# Shaping an antibody against a SEC-C motif-containing protein

The target, a SEC-C motif-containing protein from Intrasporangiaceae: MTAEQGCRCGADAPFAAHCEPLLDGEPAATAEALMRSRYTAYALLQQGDSRAAAHLWRTWHPRTRPATVEPSPGLRWTGLTVRGSSGGDDDATGQVRFVAAWEIGEGATRQHGELAETADFVRRGGRWVYLEGRAD

The starting antibody Fv: VH: EVQLVESGGGLVQPGGSLRLSCAASGFTLISNAMHWVRQAPGKGLEWVAEFLLLSGIKYYADSVKGRFTISADTSKNTAYLQMNSLRAEDTAVYYCARPSGKLTFFGSRDYLAYWGQGTLVTVSS VL: DIQMTQSPSSLSASVGDRVTITCRASQSIGNNLAWYQQKPGKAPKLLIYSASKLQSGVPSRFSGSRSGTDFTLTISSLQPEDFATYYCQQYYRRPYTFGQGTKVEIK

In silico complex, binder last:
């Protein structure tokens, strides 16, 4: 990633200054910051980034955590729009409403769409984790 | 019209392998969770596995974990269940099923609205 | 794992009878419960979702209710086509477990 490129999550800061520290293990300050880092991890997972799956797994609540997180061949995440959020420094719970755009495949078989979610986050051991979501 | 058609069932010896297919029509696999549910002869229903392409997640029942693998080919709109190290207790009709709800990264905590007709797997010597 | 204990395992009834089938969850699942009907040689068919909501196309003689972790499927007046096996399923937490089933037979 070049220093001039914005973060995949749509933040107005470079990846190295925004999502990368969280992928490297720093705790997210807010539920929204975590959600944005998880979106960036999903996007980088499709490109073979070695930190992405571990970040997603570590930031998933154990109750809802899958056994593995794997890339889906041909899938690309193409944008994130956050529509609202809660969950700051003193909060035990948080919520993020967002839309994540995706596409899959090439040429004539190419498809695209969106995942719209209200995601719930909780604080465990001082760290935000993704619990579950509802489709919007 | 949503349709799910399973195939690939048959007779196999213990320790063998088999791959089941679930051909989907009337919807796209990428936009939906897919489940496998099985039913041993004369017995009840057992949830086996769930697969979500968008989040890249898979869930398995403990009885099959490490032996079964869900996958898909989106260009064929077809899901697969690869079954390895088969045991007599894996003998069942295998159904693929789809919930009605829209996806989240968690899945679609949802009931199974659409079912295929099933394919029989018999594990016997 | 959440266990779903279904009772009775079987029952015999006549056309016109009121039939009640129960399902108990081993822990709280809210309303995340479905009821399915299965006839011999056929795939299961969804009847009730969210504990009490009737699936489109399902006759109104079917109903579902919840009291805490106890769930009930009721058929108010049994019809010939209702002789089948009925399953509950929780979808609150993976694995999404089924009850053992209740076979409803003609008396």
């Amino acid at each position: 990633m070049t220093a001039e490129q914005g973060c995949r999550c749509g933040a107005d800061a470079p990846f190295a200054a925004h999502c990368e520290p969280l992928l490297d293990g720093e705790p997210a300050a807010t539920a929204e910051a975590l959600m944005r880092s998880r979106y960036t991890a999903y996007a980088l997972l499709q490109q073979g980034d070695s930190r992405a799956a571990a970040h997603l797994w570590r930031t998933w609540h154990p109750r809802t955590r899958p056994a593995t997180v794997e890339p889906s061949p041909g899938l690309r995440w193409t944008g994130l729009t956050v529509r609202g959020s809660s969950g700051g420094d003193d909060d035990a719970t948080g919520q993020v409403r967002f839309v994540a755009a995706w596409e899959i495949g090439e040429g004539a078989t190419r498809q695209h769409g969106e995942l719209a979610e209200t995601a719930d986050f909780v604080r465990r051991g001082g760290r935000w984790v993704y619990l579950e979501g509802r489709a919007d | 019209e949503v349709q799910l058609v399973e195939s690939g069932g048959g007779l196999v010896q213990p320790g063998g392998s088999l791959r089941l297919s679930c051909a989907a029509s009337g919807f796209t696999l990428i936009s939906n969770a897919m489940h496998w549910v099985r039913q041993a002869p004369g017995k009840g229903l057992e949830w086996v596995a769930e697969f979500l392409l968008l989040s890249g997640i898979k869930y398995y029942a403990d009885s099959v974990k490490g032996r079964f693998t869900i996958s898909a080919d989106t260009s064929k709109n077809t899901a697969y269940l690869q079954m390895n190290s088969l045991r007599a207790e894996d003998t069942a009709v295998y159904y693929c099923a789809r919930p009605s709800g829209k996806l989240t990264f968690f899945g679609s905590r949802d009931y199974l609205a659409y079912w295929g007709q099933g394919t029989l797997v018999t594990v016997s010597s | 794992d959440i266990q779903m204990t279904q009772s009775p395992s079987s029952l015999s009834a006549s056309v016109g009878d009121r039939v009640t089938i129960t399902c108990r969850a081993s822990q709280s699942i809210g309303n995340n419960l479905a009821w399915y009907q299965q006839k011999p040689g056929k795939a299961p068919k969804l009847l009730i979702y969210s504990a009490s909501k009737l699936q489109s196309g399902v006759p109104s003689r079917f109903s579902g209710s919840r009291s805490g972790t106890d769930f009930t499927l009721t058929i108010s007046s049994l019809q010939p086509e209702d002789f089948a096996t009925y399953y509950c399923q929780q979808y609150y937490r993976r694995p999404y477990t089924f009850g053992q089933g209740t076979k409803v037979e003609i008396k």

Numbering runs sequentially along each chain. Antibody residues are labelled heavy or light, and all others are the target's. Every structure and binding outcome here is computed rather than measured.

The site includes a hydrophobic patch of Leu75, Trp77, Trp102 and Leu115, met by CDR-H2, which also runs alongside Thr64 through Ser72. CDR-H3 covers Tyr42 and the strands bearing Glu117 and Tyr130 through Ala135.

## The light chain contact and the CDR-H2 region

Problem 1: Does light Arg93 to Gln leave predicted binding better or worse than in the starting design?

Solution: Neither; it looks about equal. In CDR-L3, the arginine rests against Arg63, pairing two positive charges. Glutamine removes that repulsion but hardly reaches Arg63, so the effects may cancel. Arginine stays.

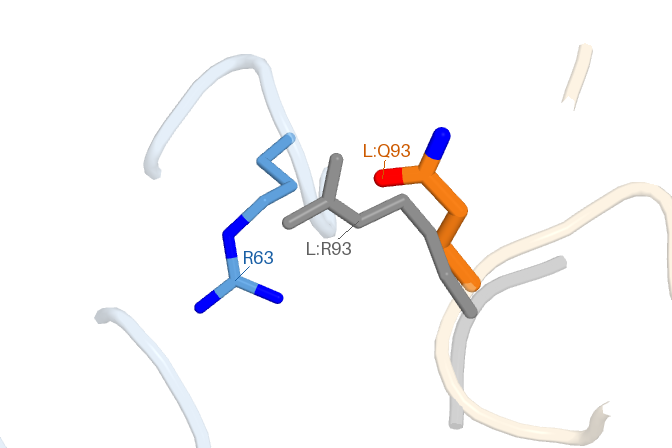
Light Arg93 to Gln beside Arg63, with the old side chain gray, the new one orange and the target blue. Each close-up shows one of several predicted models, with close polar atoms joined by dashes; the text counts only contacts that most of the models share.

Problem 2: Should heavy Leu54 to Trp be considered a gain-of-binding mutation?

Solution: No, it is predicted to lose a great deal of binding. Leucine nestles among Leu75, Trp77, Trp102 and Leu115. Tryptophan adds a backbone hydrogen bond to Ser72 but gives up Leu75 and Trp102, and heavy Ile30 also loses Trp102. The double ring is probably too bulky.

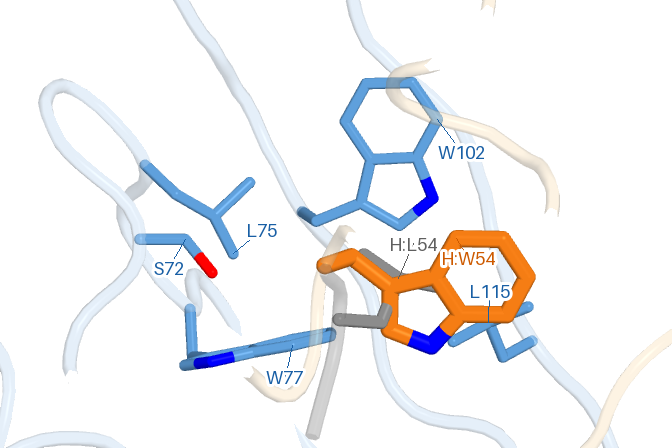
Heavy Leu54 to Trp among Ser72, Leu75, Trp77, Trp102 and Leu115.

Problem 3: Is heavy Lys58 to Asn affinity-enhancing, affinity-reducing or affinity-neutral?

Solution: Affinity-neutral, as modelled. Lysine's salt bridge with Glu70 gives way to a hydrogen bond to Thr68 and a backbone pairing with Ala67. One polar attachment seems to substitute for another, and the mutation is not kept.

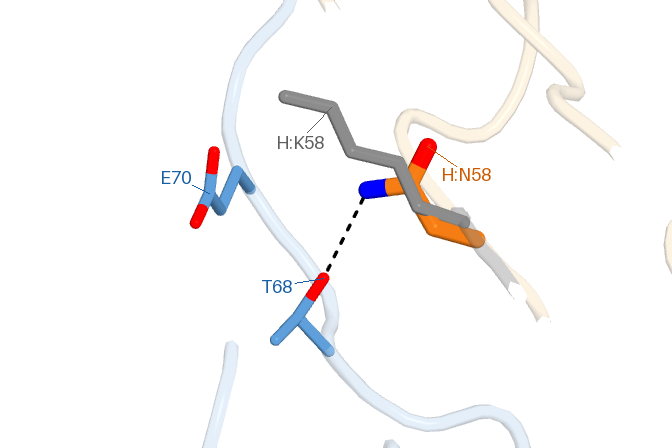
Heavy Lys58 to Asn near Thr68 and Glu70.

Problem 4: How do heavy Ile30 to Thr and heavy Leu54 to Gln together look for binding?

Solution: Very poor; predicted binding deteriorates sharply. In CDR-H1, threonine keeps Ile104 but loses Trp102, which heavy Ser31 now touches. Glutamine retains leucine's partners except Leu115. Polar groups probably suit this greasy surface badly, though the step cannot apportion the blame.

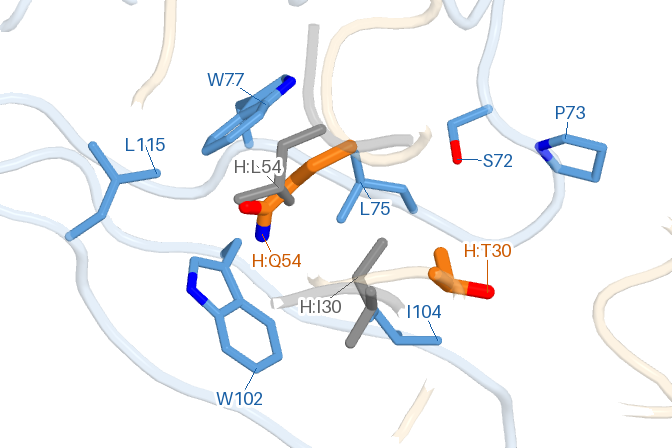
Heavy Leu54 to Gln and heavy Ile30 to Thr, with Leu75, Trp77, Trp102, Ile104 and Leu115.

## The CDR-H3 loop

Problem 5: Assume heavy Phe105 to Thr is introduced. Is binding predicted to drop?

Solution: No, it is predicted to stay about level. Phenylalanine lies against Tyr42, Trp77, Phe98, Leu115 and Tyr130, with a backbone hydrogen bond to Glu117. Threonine merely leans on Glu117. The contacts do not explain why this costs so little. Phenylalanine remains.

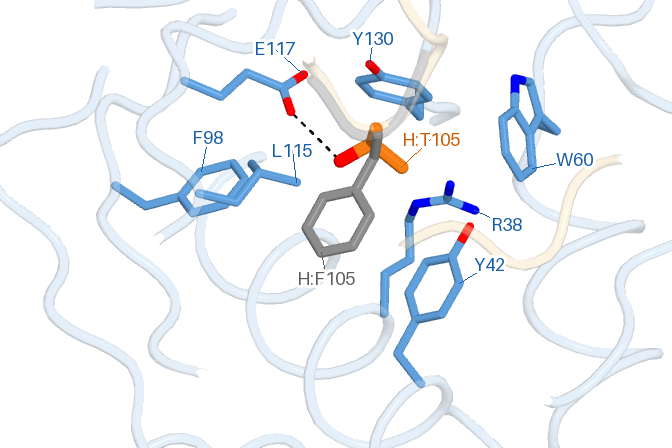
Heavy Phe105 to Thr among Tyr42, Phe98, Leu115, Glu117 and Tyr130.

Problem 6: Is binding worse or better with heavy Leu103 to Tyr?

Solution: Worse, by prediction. Leucine only grazes Leu115, Ala116 and Ala135, whereas tyrosine settles against Leu115. That closer contact does not account for the loss; perhaps the loop accommodates the ring poorly.

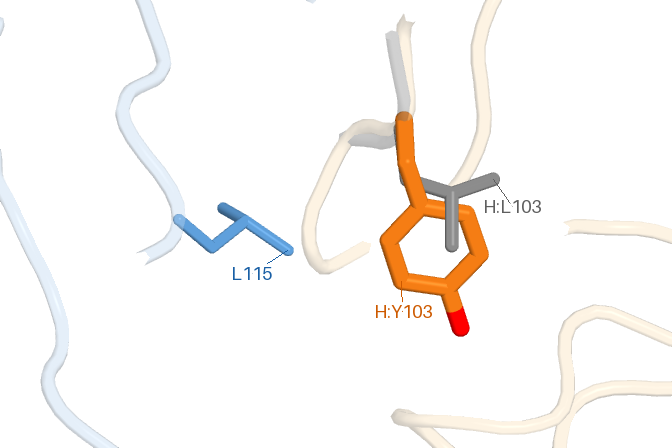
Heavy Leu103 to Tyr beside Leu115.

## CDR-H2 along Pro66 to Ser72

Problem 7: Does heavy Leu53 to Ala leave binding better or worse than in the best design so far?

Solution: Predicted binding is better, and the mutation is carried forward. Both residues hydrogen-bond to Ser72 through the backbone, which needs no large side chain. Heavy Ile57 also gains Val69, suggesting that trimming leucine lets the loop settle.

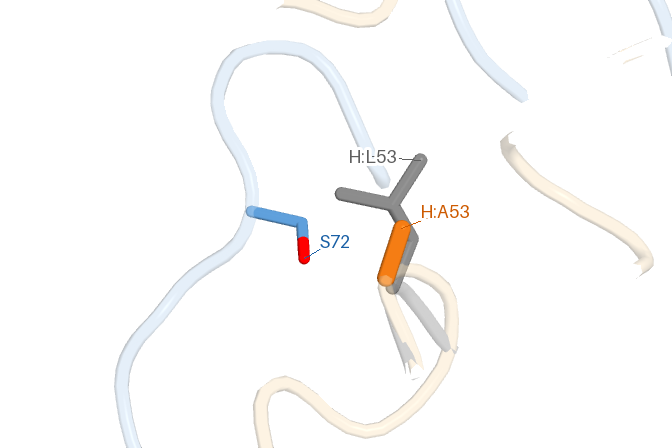
Heavy Leu53 to Ala beside Ser72.

Problem 8: Should heavy Ile57 to Leu with heavy Leu103 to Asn count as a gain-of-binding variant?

Solution: No, it is expected to lose binding. Leucine keeps isoleucine's partners, Trp60, Pro66 and Val69. In CDR-H3, asparagine brushes Leu115 but no longer Ala116 or Ala135. These small differences reveal neither the cause nor the mutation responsible.

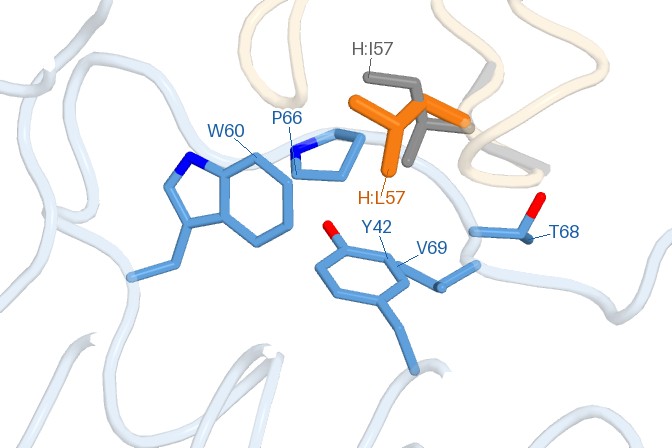
Heavy Ile57 to Leu near Trp60, Pro66 and Val69.

## CDR-H3 against Glu117 and Tyr130 to Ala135

Problem 9: Where does heavy Thr104 to Gln belong: affinity-enhancing, reducing or neutral?

Solution: It is computed to be affinity-reducing. Threonine fits against Glu117, Gly133, Arg134 and Ala135; glutamine keeps only Glu117. Heavy Phe105 loses Tyr130, and heavy Phe106 trades Thr64 and Glu132 for Tyr42 and Phe98. The longer side chain appears to displace the loop.

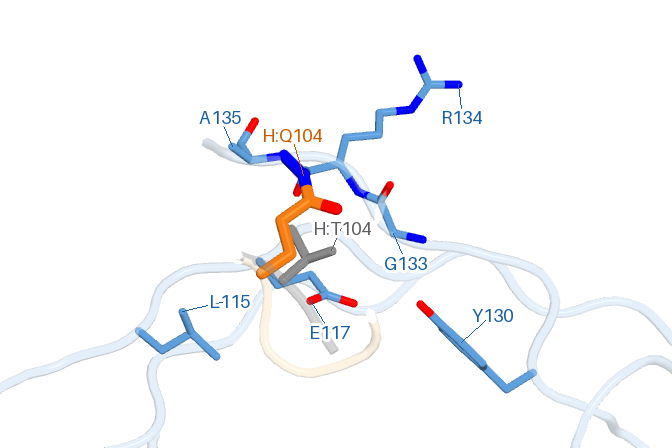
Heavy Thr104 to Gln with Glu117, Gly133, Arg134 and Ala135.

Problem 10: How does heavy Thr104 to Ile look for binding?

Solution: Poor; modelled binding deteriorates. Isoleucine, branched like threonine, preserves its partners. Yet the neighbours shift again: heavy Phe105 exchanges Tyr130 for Tyr39 and Ala100, and heavy Phe106 loses Thr64. Both replacements suggest that threonine's small size, and possibly its hydroxyl, matter.

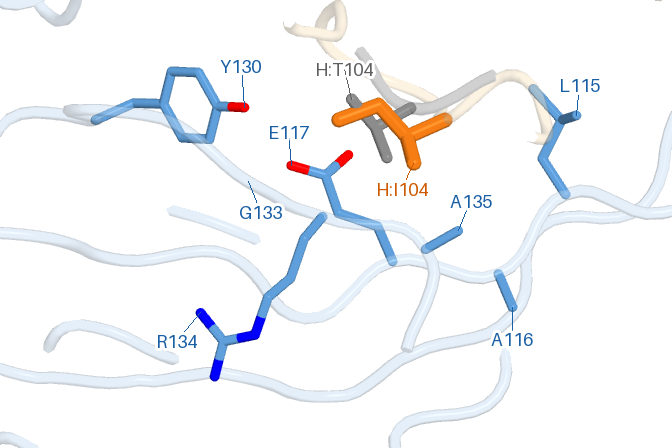
Heavy Thr104 to Ile with Glu117, Tyr130, Gly133, Arg134 and Ala135.

Problem 11: Suppose heavy Ala53 to Val and heavy Phe106 to Lys are introduced. Is binding predicted to drop?

Solution: Yes, a drop is predicted. Valine keeps the backbone bond to Ser72. Lysine keeps phenylalanine's contacts with Thr64, Tyr130 and Glu132 and adds a salt bridge to Glu132, while heavy Phe105 loses Tyr130. The cost could lie in the missing ring or in renewed bulk at heavy position 53.

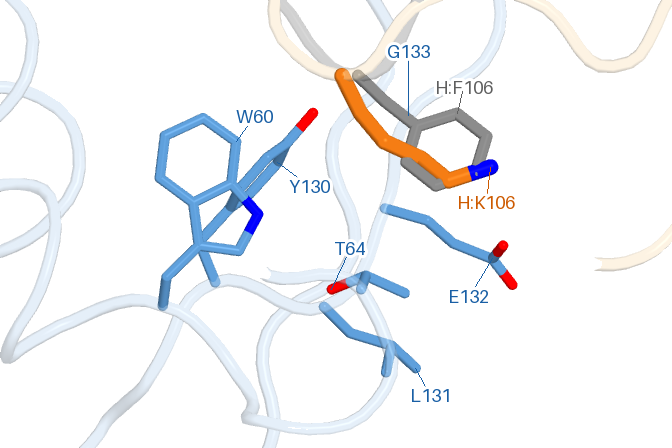
Heavy Phe106 to Lys near Thr64, Tyr130 and Glu132.

## The surface around Tyr42 and Trp77

Problem 12: Is binding worse or better with heavy Ser55 to Arg?

Solution: Far worse, according to the prediction. Serine touches Tyr42, and arginine extends to Trp77 and Leu115 as well. Meanwhile heavy Ile57 loses Val69, heavy Tyr59 its hydrogen bond to Thr64, and heavy Thr104 its contact with Gly133. A long, charged side chain in this hydrophobic patch probably unsettles both loops.

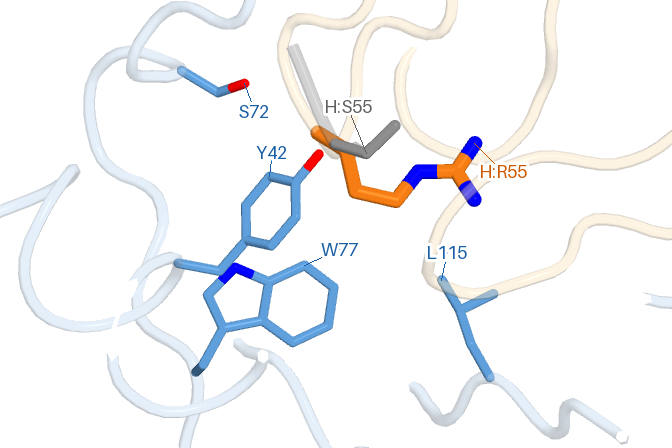
Heavy Ser55 to Arg among Tyr42, Ser72, Trp77 and Leu115.

Problem 13: Do heavy Ser55 to Thr and heavy Asp110 to Ser leave binding better or worse than in the best design so far?

Solution: Better, as computed, and both are carried forward. Threonine meets Trp77 instead of Tyr42, and its extra methyl may suit that ring. Heavy position 110 has no lasting target contact with either residue, although heavy Phe105 now rests on Glu117 and heavy Arg109 loses its salt bridge to Glu132. Neither mutation can be credited alone.

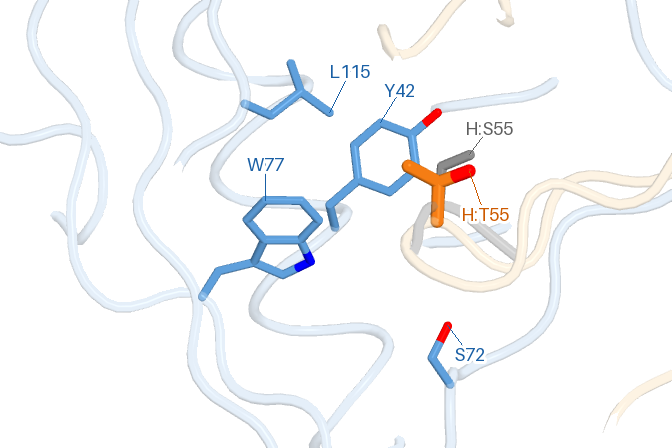
Heavy Ser55 to Thr among Tyr42, Ser72, Trp77 and Leu115.

Problem 14: Is heavy Tyr59 to His with heavy Phe105 to Ile a gain-of-binding variant?

Solution: No, it is predicted to lose binding. Histidine keeps Pro66 but lacks tyrosine's hydrogen bond to the Thr64 backbone. Isoleucine retains Tyr42 and Glu117 while swapping Trp77, Phe98 and Leu115 for Trp60 and Tyr130. Since step 5 tolerates threonine at heavy position 105, the lost hydrogen bond is a plausible but unproven cause.

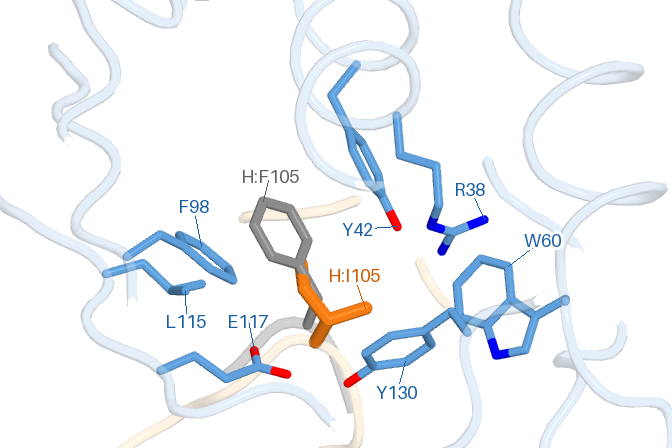
Heavy Phe105 to Ile among Tyr42, Trp60, Phe98, Leu115, Glu117 and Tyr130.

## The whole interface

The best design overall carries heavy Leu53 to Ala, Ser55 to Thr and Asp110 to Ser. It is predicted to bind better than the start, through a confidently modelled interface.

Its sequence: VH: EVQLVESGGGLVQPGGSLRLSCAASGFTLISNAMHWVRQAPGKGLEWVAEFLALTGIKYYADSVKGRFTISADTSKNTAYLQMNSLRAEDTAVYYCARPSGKLTFFGSRSYLAYWGQGTLVTVSS VL: DIQMTQSPSSLSASVGDRVTITCRASQSIGNNLAWYQQKPGKAPKLLIYSASKLQSGVPSRFSGSRSGTDFTLTISSLQPEDFATYYCQQYYRRPYTFGQGTKVEIK

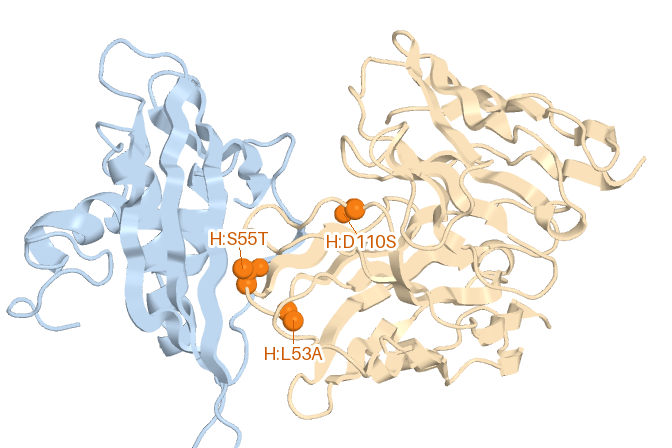
The final complex, with the target pale blue, the antibody pale orange and the mutated side chains as orange spheres.

What does this target want? In CDR-H2, the predictions favor a medium-sized hydrophobic residue, heavy Leu54, on the patch around Trp77 and Trp102, flanked by compact heavy Ala53 and Thr55. Heavy Ile30, Ile57 and Tyr59 extend the packing, and backbone hydrogen bonds tie the loop to Glu70 and Ser72. In CDR-H3, they favor small heavy Thr104 beside Leu103. Heavy Phe105 and Phe106 supply broad contact, though the former appears replaceable, as do heavy Lys58 and light Arg93.

The predictions argue against a bulky ring at heavy 54 or 103, arginine at heavy 55, larger residues at heavy 104 and, less certainly, polar residues at heavy 30 and 54. Overall, they favor side chains that fit the available space over those that simply add contacts or salt bridges.